# Redesigning a minibinder for a bacterial cupin 2 conserved barrel domain protein

Target sequence: MGKVSGVDMKSDPYAKYVIKTDIKFKPLEKITADRIIHDCPHDWFNQTLCKLNNSVVRLGIFKGEFHFHKHDNEDEFFFVLDGTFFVDYENKTIELKRHQGIVVPKGVVHRTRATKKAVVLMVELDSVTATGD

Starting binder: MTELQRLIRQAVRTVLQISDVKRRMREAAAAGASPEVMARLAAELARLRRRHRRLFTQQQRLEHQ

Predicted structure:
């Protein structure tokens, strides 16, 4: 039996996140995101695309709000491929539109959000726990 | 200050408290702390993580009203 029950779903605010950490593309394999983006049925989806040295490149397809969190040992790079993405930190909000990005340094408490679907490329160390430390 | 802003401040503070407990657990483990000490720190971490989830649930409700 899965975790699907009315009470469990209502009590777990993280249930909406779909986070896939399996490496989807091998070295020398062409990385193609269009089908992943087109076929995604989830409001908050994060898929590791490939490994690069000790880092991973991930594809985020986001609508809604992530929780405030931080990573003690890892910087996070975000780069917007489509839509509008927001990073809230230190009582500030940074709006990122298509072809804009930011590095959130390790230790910085932040959250990410998108009012409408946003497609975001991410790069971070392979040690990252996606929901934070 | 709005209720959402208040909840966000509490969530940020809770994240910092979680970070502090995790640091204390690392330091205690490196110093050879007893299983009882480690269990107490783990329980504190668990309480903070439950608080953090509750705050996020409340934020979601306010932002989607």
């Amino acid at each position: 039996m899965g975790k699907v029950s009315g009470v469990d779903m209502k009590s777990d605010p993280y249930a909406k996140y779909v986070i896939k950490t399996d490496i989807k593309f091998k070295p020398l394999e062409k990385i193609t995101a269009d089908r992943i983006i087109h076929d995604c049925p989830h409001d908050w989806f994060n898929q590791t695309l490939c490994k690069l040295n000790n880092s991973v490149v991930r594809l985020g397809i986001f609508k809604g709000e992530f929780h405030f969190h931080k990573h003690d040992n890892e910087d996070e790079f975000f780069f917007v491929l489509d839509g509008t993405f927001f990073v809230d930190y230190e009582n500030k909000t940074i709006e990122l539109k298509r072809h804009q990005g930011i590095v959130v340094p390790k230790g910085v408490v932040h959250r990410t959000r998108a009012t409408k679907k946003a497609v975001v490329l991410m790069v971070e160390l392979d040690s990252v726990t996606a929901t934070g430390d | 200050m709005t209720e959402l802003q208040r909840l966000i401040r509490q969530a940020v503070r809770t994240v910092l408290q979680i970070s502090d407990v995790k640091r204390r657990m690392r330091e205690a483990a490196a110093a050879g702390a007893s299983p009882e000490v480690m269990a107490r720190l783990a329980a504190e971490l668990a309480r903070l993580r439950r608080r953090h989830r509750r705050l996020f649930t409340q934020q979601q409700r306010l932002e989607h009203q």

All structures here are computed, so every effect on binding is a prediction, not a measurement.

## Valine 15 to alanine, phenylalanine 56 to isoleucine, glutamine 59 to asparagine

The first candidate changes the binder's valine 15 to alanine, phenylalanine 56 to isoleucine and glutamine 59 to asparagine, and is far less likely to bind, by the model. No reliable complex emerges.

In the parent, here the starting binder, Val15 on helix 1 rests against the target's Phe68, His69, Lys70 and Val109. On helix 2, Phe56 nestles among target Pro13, Tyr14, Tyr17, Glu65, Phe66 and His67, while Gln59 only grazes the surface. Shrinking two well-packed side chains may cost too much, though the blame cannot be divided.

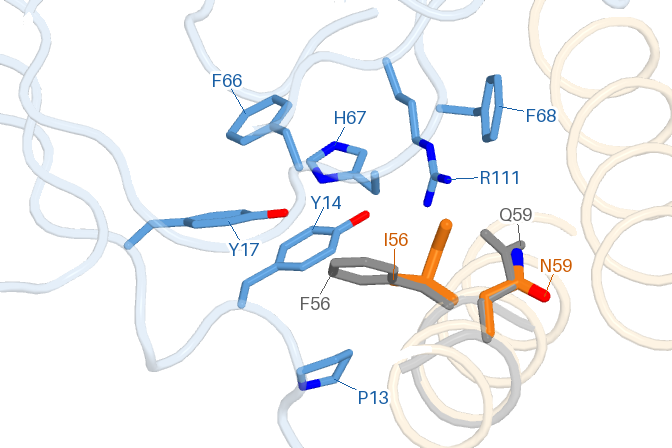
Phenylalanine 56 to isoleucine and glutamine 59 to asparagine, overlaid on the parent's pose near Tyr14, His67 and Phe68, with old side chains gray, new ones orange and target residues blue. In every panel, a dashed line is a polar contact in that particular model; a bond that most other predictions lack is treated as absent in the text.

## Isoleucine 8 to asparagine

Changing isoleucine 8 to asparagine on helix 1 is predicted to boost binding. Both side chains lean on the target's Phe68, and the binder's Glu63 now also lies against target Glu65. The contacts offer little explanation, although a polar amide may suit a spot near the target's charged Arg111. This candidate becomes the parent.

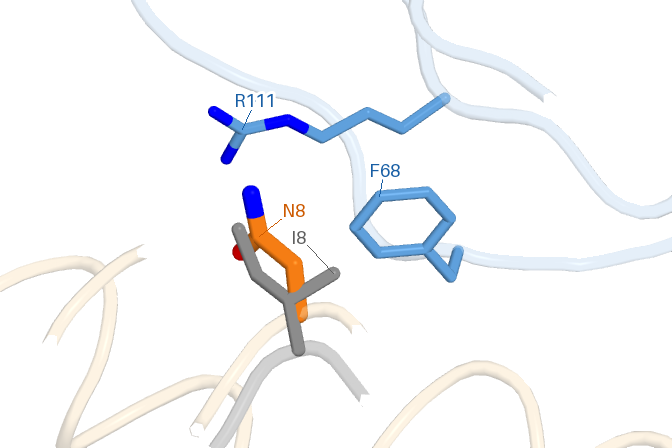
Isoleucine 8 to asparagine, with target Phe68 and Arg111.

## Glutamine 60 to asparagine

Replacing glutamine 60 with asparagine on helix 2 is expected to reduce affinity. Gln60 hydrogen bonds to the target's Lys16 and Glu65, whereas Asn60 merely brushes them. The amide is the same, but one carbon less probably leaves it out of reach. Gln60 stays.

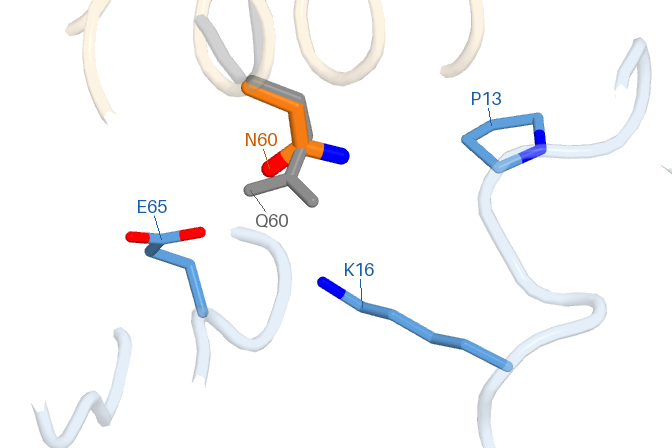
Glutamine 60 to asparagine, with target Pro13, Lys16 and Glu65.

## Lysine 22 to leucine, arginine 49 to serine, glutamate 63 to alanine

Together, lysine 22 to leucine, arginine 49 to serine and glutamate 63 to alanine are predicted to diminish binding sharply. The parent's Lys22 and Arg49 both hydrogen bond to the backbone of target Asp133, and Glu63 forms a salt bridge with target Arg111. The replacements keep none of these links. The binder also settles differently, and its Gln60 loses the bond to target Glu65. The combined loss of polar anchors is a plausible cause, and the parent stands.

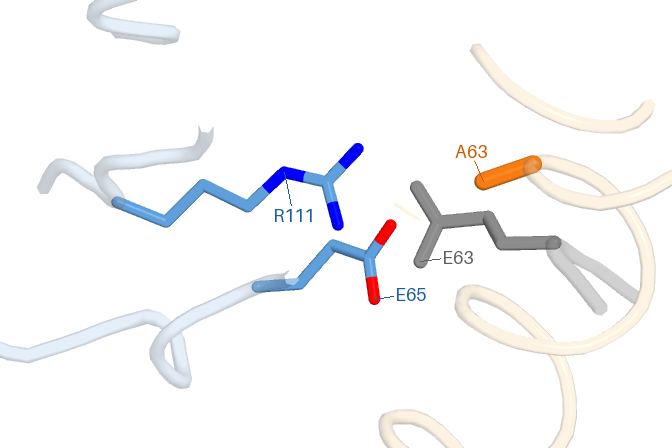
Glutamate 63 to alanine, with target Glu65 and Arg111.

## Lysine 22 to alanine

With just lysine 22 changed to alanine, the binder is less likely to bind, by the model. A methyl group cannot supply the hydrogen bond from helix 1 to the target's Asp133 backbone. The binder's Gln60 again lets go of target Glu65, though Gln59 gains contact with target Phe68. The long, charged lysine seems a useful tether and is retained.

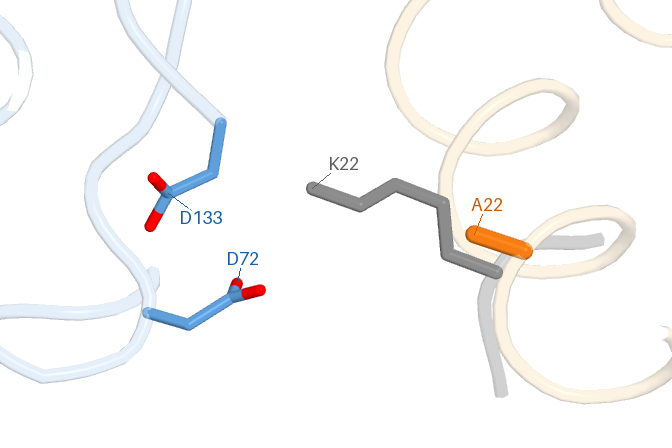
Lysine 22 to alanine, with target Asp72 and Asp133.

## Valine 15 to methionine

Swapping valine 15 for methionine is expected to reduce affinity greatly, and the model cannot place the binder with confidence. Methionine is also hydrophobic, but it is longer and unbranched. The space bounded by the target's Phe68, His69, Lys70 and Val109 may fit only something compact, so Val15 remains.

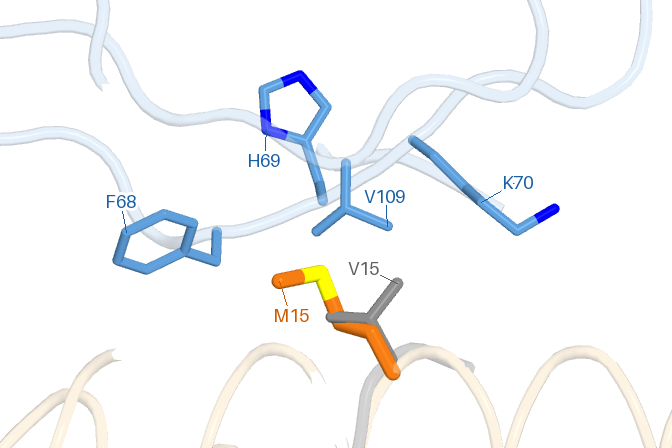
Valine 15 to methionine, overlaid on the parent's pose beside target Phe68, His69, Lys70 and Val109.

## Phenylalanine 56 to isoleucine

On its own, phenylalanine 56 to isoleucine is predicted to diminish binding. Ile56 still meets the target's Pro13, Tyr14 and His67 but misses Tyr17, Glu65 and Phe66, suggesting that it underfills the site. The binder's Gln60 gains contacts, but its Val15 slips off target Phe68 and its His52 loses target Tyr14 and His67. The parent keeps Phe56.

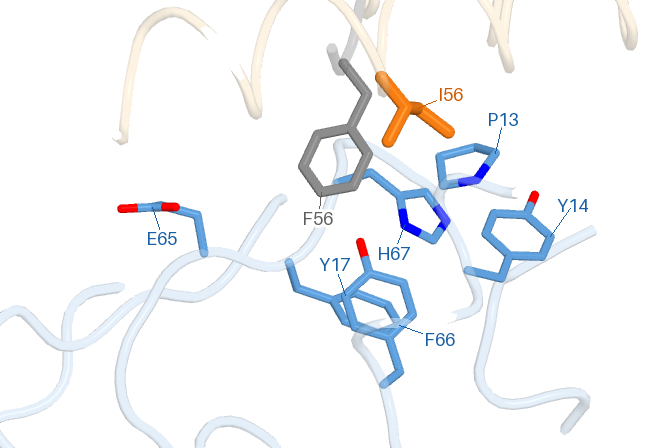
Phenylalanine 56 to isoleucine, among target Pro13, Tyr14, Tyr17, Glu65, Phe66 and His67.

## Serine 19 to glutamine

Turning serine 19 into glutamine on helix 1 makes binding less likely, by the model. Serine's hydroxyl hydrogen bonds to the target's Lys70, while glutamine only lies against it. The lost bond could matter, or the longer side chain could be awkward in this space. The replacement is dropped.

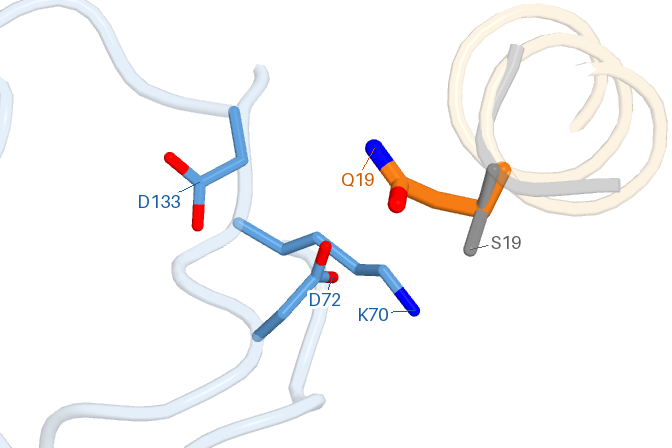
Serine 19 to glutamine, with target Lys70, Asp72 and Asp133.

## Phenylalanine 56 to tyrosine

Changing phenylalanine 56 to tyrosine is expected to reduce affinity. The ring keeps most of its packing, and Tyr56 adds hydrogen bonds to the target's Lys16, Tyr17 and Glu65 backbone. Those bonds may not repay the cost of pulling a hydroxyl out of water and into a snug site. Phe56 stays.

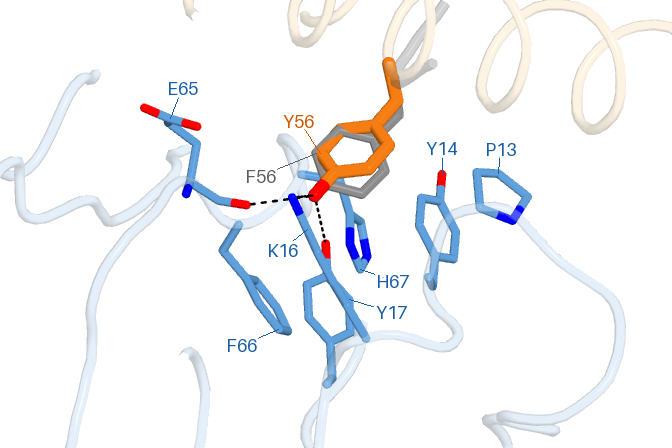
Phenylalanine 56 to tyrosine, with target neighbors including Lys16, Tyr17 and Glu65.

## Histidine 52 to asparagine

Replacing histidine 52 with asparagine on helix 2 is predicted to boost binding. His52 hydrogen bonds to the target's Tyr14 and Phe68 backbone and rests against His67. Asn52 keeps only the backbone bond, while the binder's Phe56 gains contact with target Lys16. Perhaps that bond is the essential one, and a small amide makes it with less crowding. The new parent carries Asn8 and Asn52.

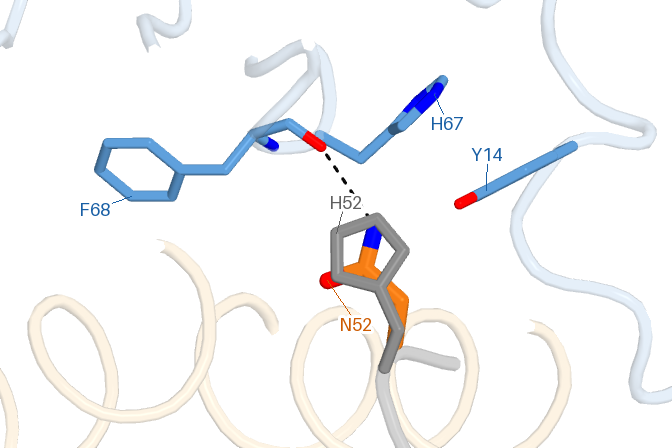
Histidine 52 to asparagine, with target Tyr14, His67 and Phe68.

## Valine 12 to glutamine

The change from valine 12 to glutamine on helix 1 leaves predicted binding about the same. Gln12 preserves valine's contacts with the target's Phe68 and Val109, and also reaches Glu90, hydrogen bonding to its backbone. The position appears to tolerate a longer, polar side chain without benefiting, and Val12 is kept.

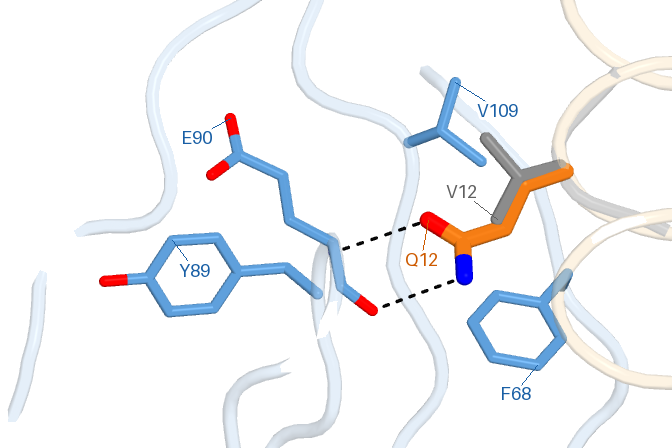
Valine 12 to glutamine, with target Phe68, Tyr89, Glu90 and Val109.

## Valine 15 to glutamate

A candidate changing valine 15 to glutamate is much less likely to bind, by the model, which finds no dependable arrangement for the pair. Although the target's Lys70 is close, glutamate would bring both length and charge to a spot against hydrophobic Phe68 and Val109. As with methionine, poor fit is a likely cause. The parent is unchanged.

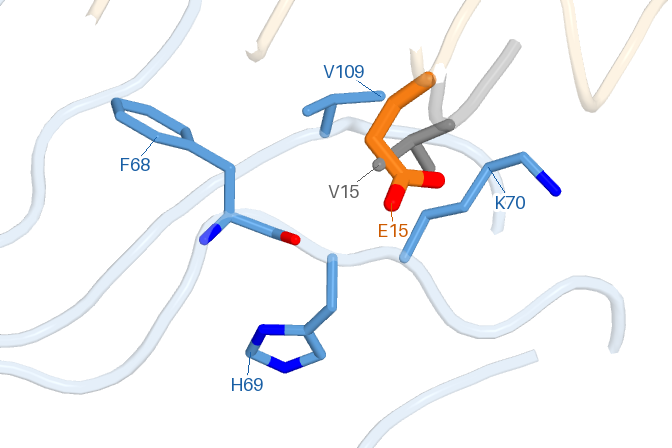
Valine 15 to glutamate, overlaid on the parent's pose beside target Phe68, His69, Lys70 and Val109.

## Phenylalanine 56 to histidine

Exchanging phenylalanine 56 for histidine is predicted to diminish binding. His56 retains much of the packing and hydrogen bonds to the target's Tyr17, but no longer presses against that residue or Lys16. A smaller, more polar ring probably fills this aromatic pocket less well, and it is not adopted.

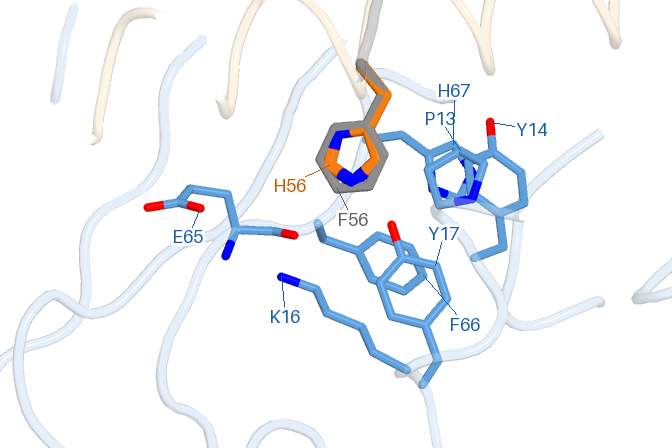
Phenylalanine 56 to histidine, with target neighbors including Tyr14, Lys16 and Tyr17.

## Phenylalanine 56 to arginine

Changing phenylalanine 56 to arginine is expected to reduce affinity steeply, leaving no trustworthy model of the complex. A long, positively charged side chain seems ill suited to a pocket lined by the target's Pro13, Tyr14 and Phe66, with positive Lys16 alongside. Phe56 remains.

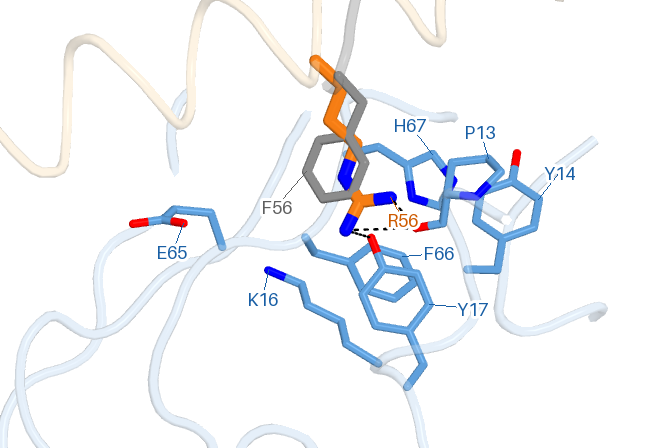
Phenylalanine 56 to arginine, overlaid on the parent's pose near target Pro13, Tyr14, Lys16 and Phe66.

## Serine 19 to glycine, glutamine 59 to isoleucine, glutamate 63 to tyrosine

Combining serine 19 to glycine, glutamine 59 to isoleucine and glutamate 63 to tyrosine is predicted to boost binding. Gly19 gives up the hydrogen bond to target Lys70, and Ile59, like the glutamine before it, only skims the target.

On helix 2, Glu63 pairs with the target's Arg111 but sits near the like-charged Glu65. Tyr63 removes that repulsion, lies against Glu65 and Arg113, and hydrogen bonds to both Arg111 and Arg113. The binder's Asn8 also gains a hydrogen bond to Arg111. Tyrosine is a tempting explanation, but no candidate tests it alone. All three replacements enter the parent.

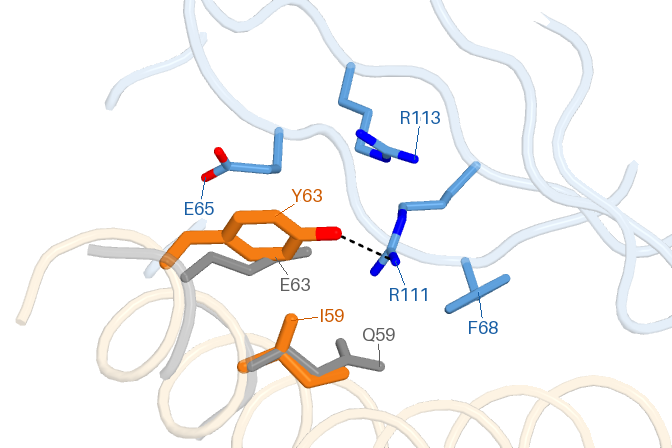
Glutamate 63 to tyrosine and glutamine 59 to isoleucine, with target Glu65, Phe68, Arg111 and Arg113.

## Asparagine 8 to valine

Replacing asparagine 8 with valine makes binding far less likely, by the model. Val8 still touches the target's Phe68 but cannot hydrogen bond to Arg111. Together with the earlier isoleucine comparison, this suggests that a polar amide suits the position better than a branched hydrocarbon. Asn8 stays.

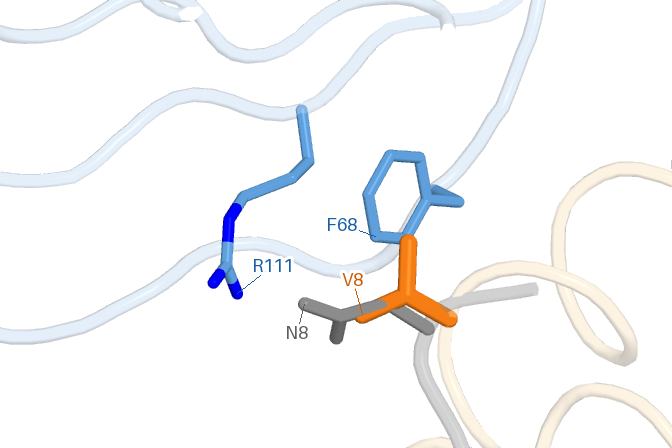
Asparagine 8 to valine, with target Phe68 and Arg111.

## What this target wants

The best design carries Asn8, Gly19, Asn52, Ile59 and Tyr63. It has a confidently modeled interface and is far more likely to bind than the starting binder, by the model.

Final binder: MTELQRLNRQAVRTVLQIGDVKRRMREAAAAGASPEVMARLAAELARLRRRNRRLFTQIQRLYHQ

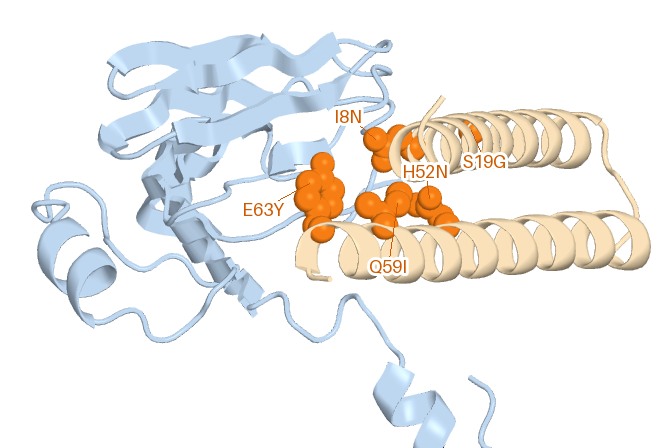
The final complex, with the target pale blue, the binder pale orange and side chains that differ from the start as orange spheres.

The predictions favor two hydrophobic anchors on the binder: compact Val15 against the target's Phe68 and Val109, and Phe56 in the pocket around target Pro13, Tyr14 and Phe66. Position 12 accepts valine or glutamine.

Around these, they favor polar side chains of suitable reach: Asn8 for target Arg111, Asn52 for the Phe68 backbone, and Gln60 for Lys16 and Glu65. The binder's Lys22 is worth keeping, and forms a salt bridge with target Asp72 in the final model. Tyr63 beside the target's arginines is supported only in company with Gly19 and Ile59.

The predictions argue against long or charged side chains at binder position 15, smaller or more polar ones at 56, branched hydrocarbons at 8, glutamine at 19, and shortening Lys22 or Gln60. An added hydrogen bond does not by itself promise better predicted binding.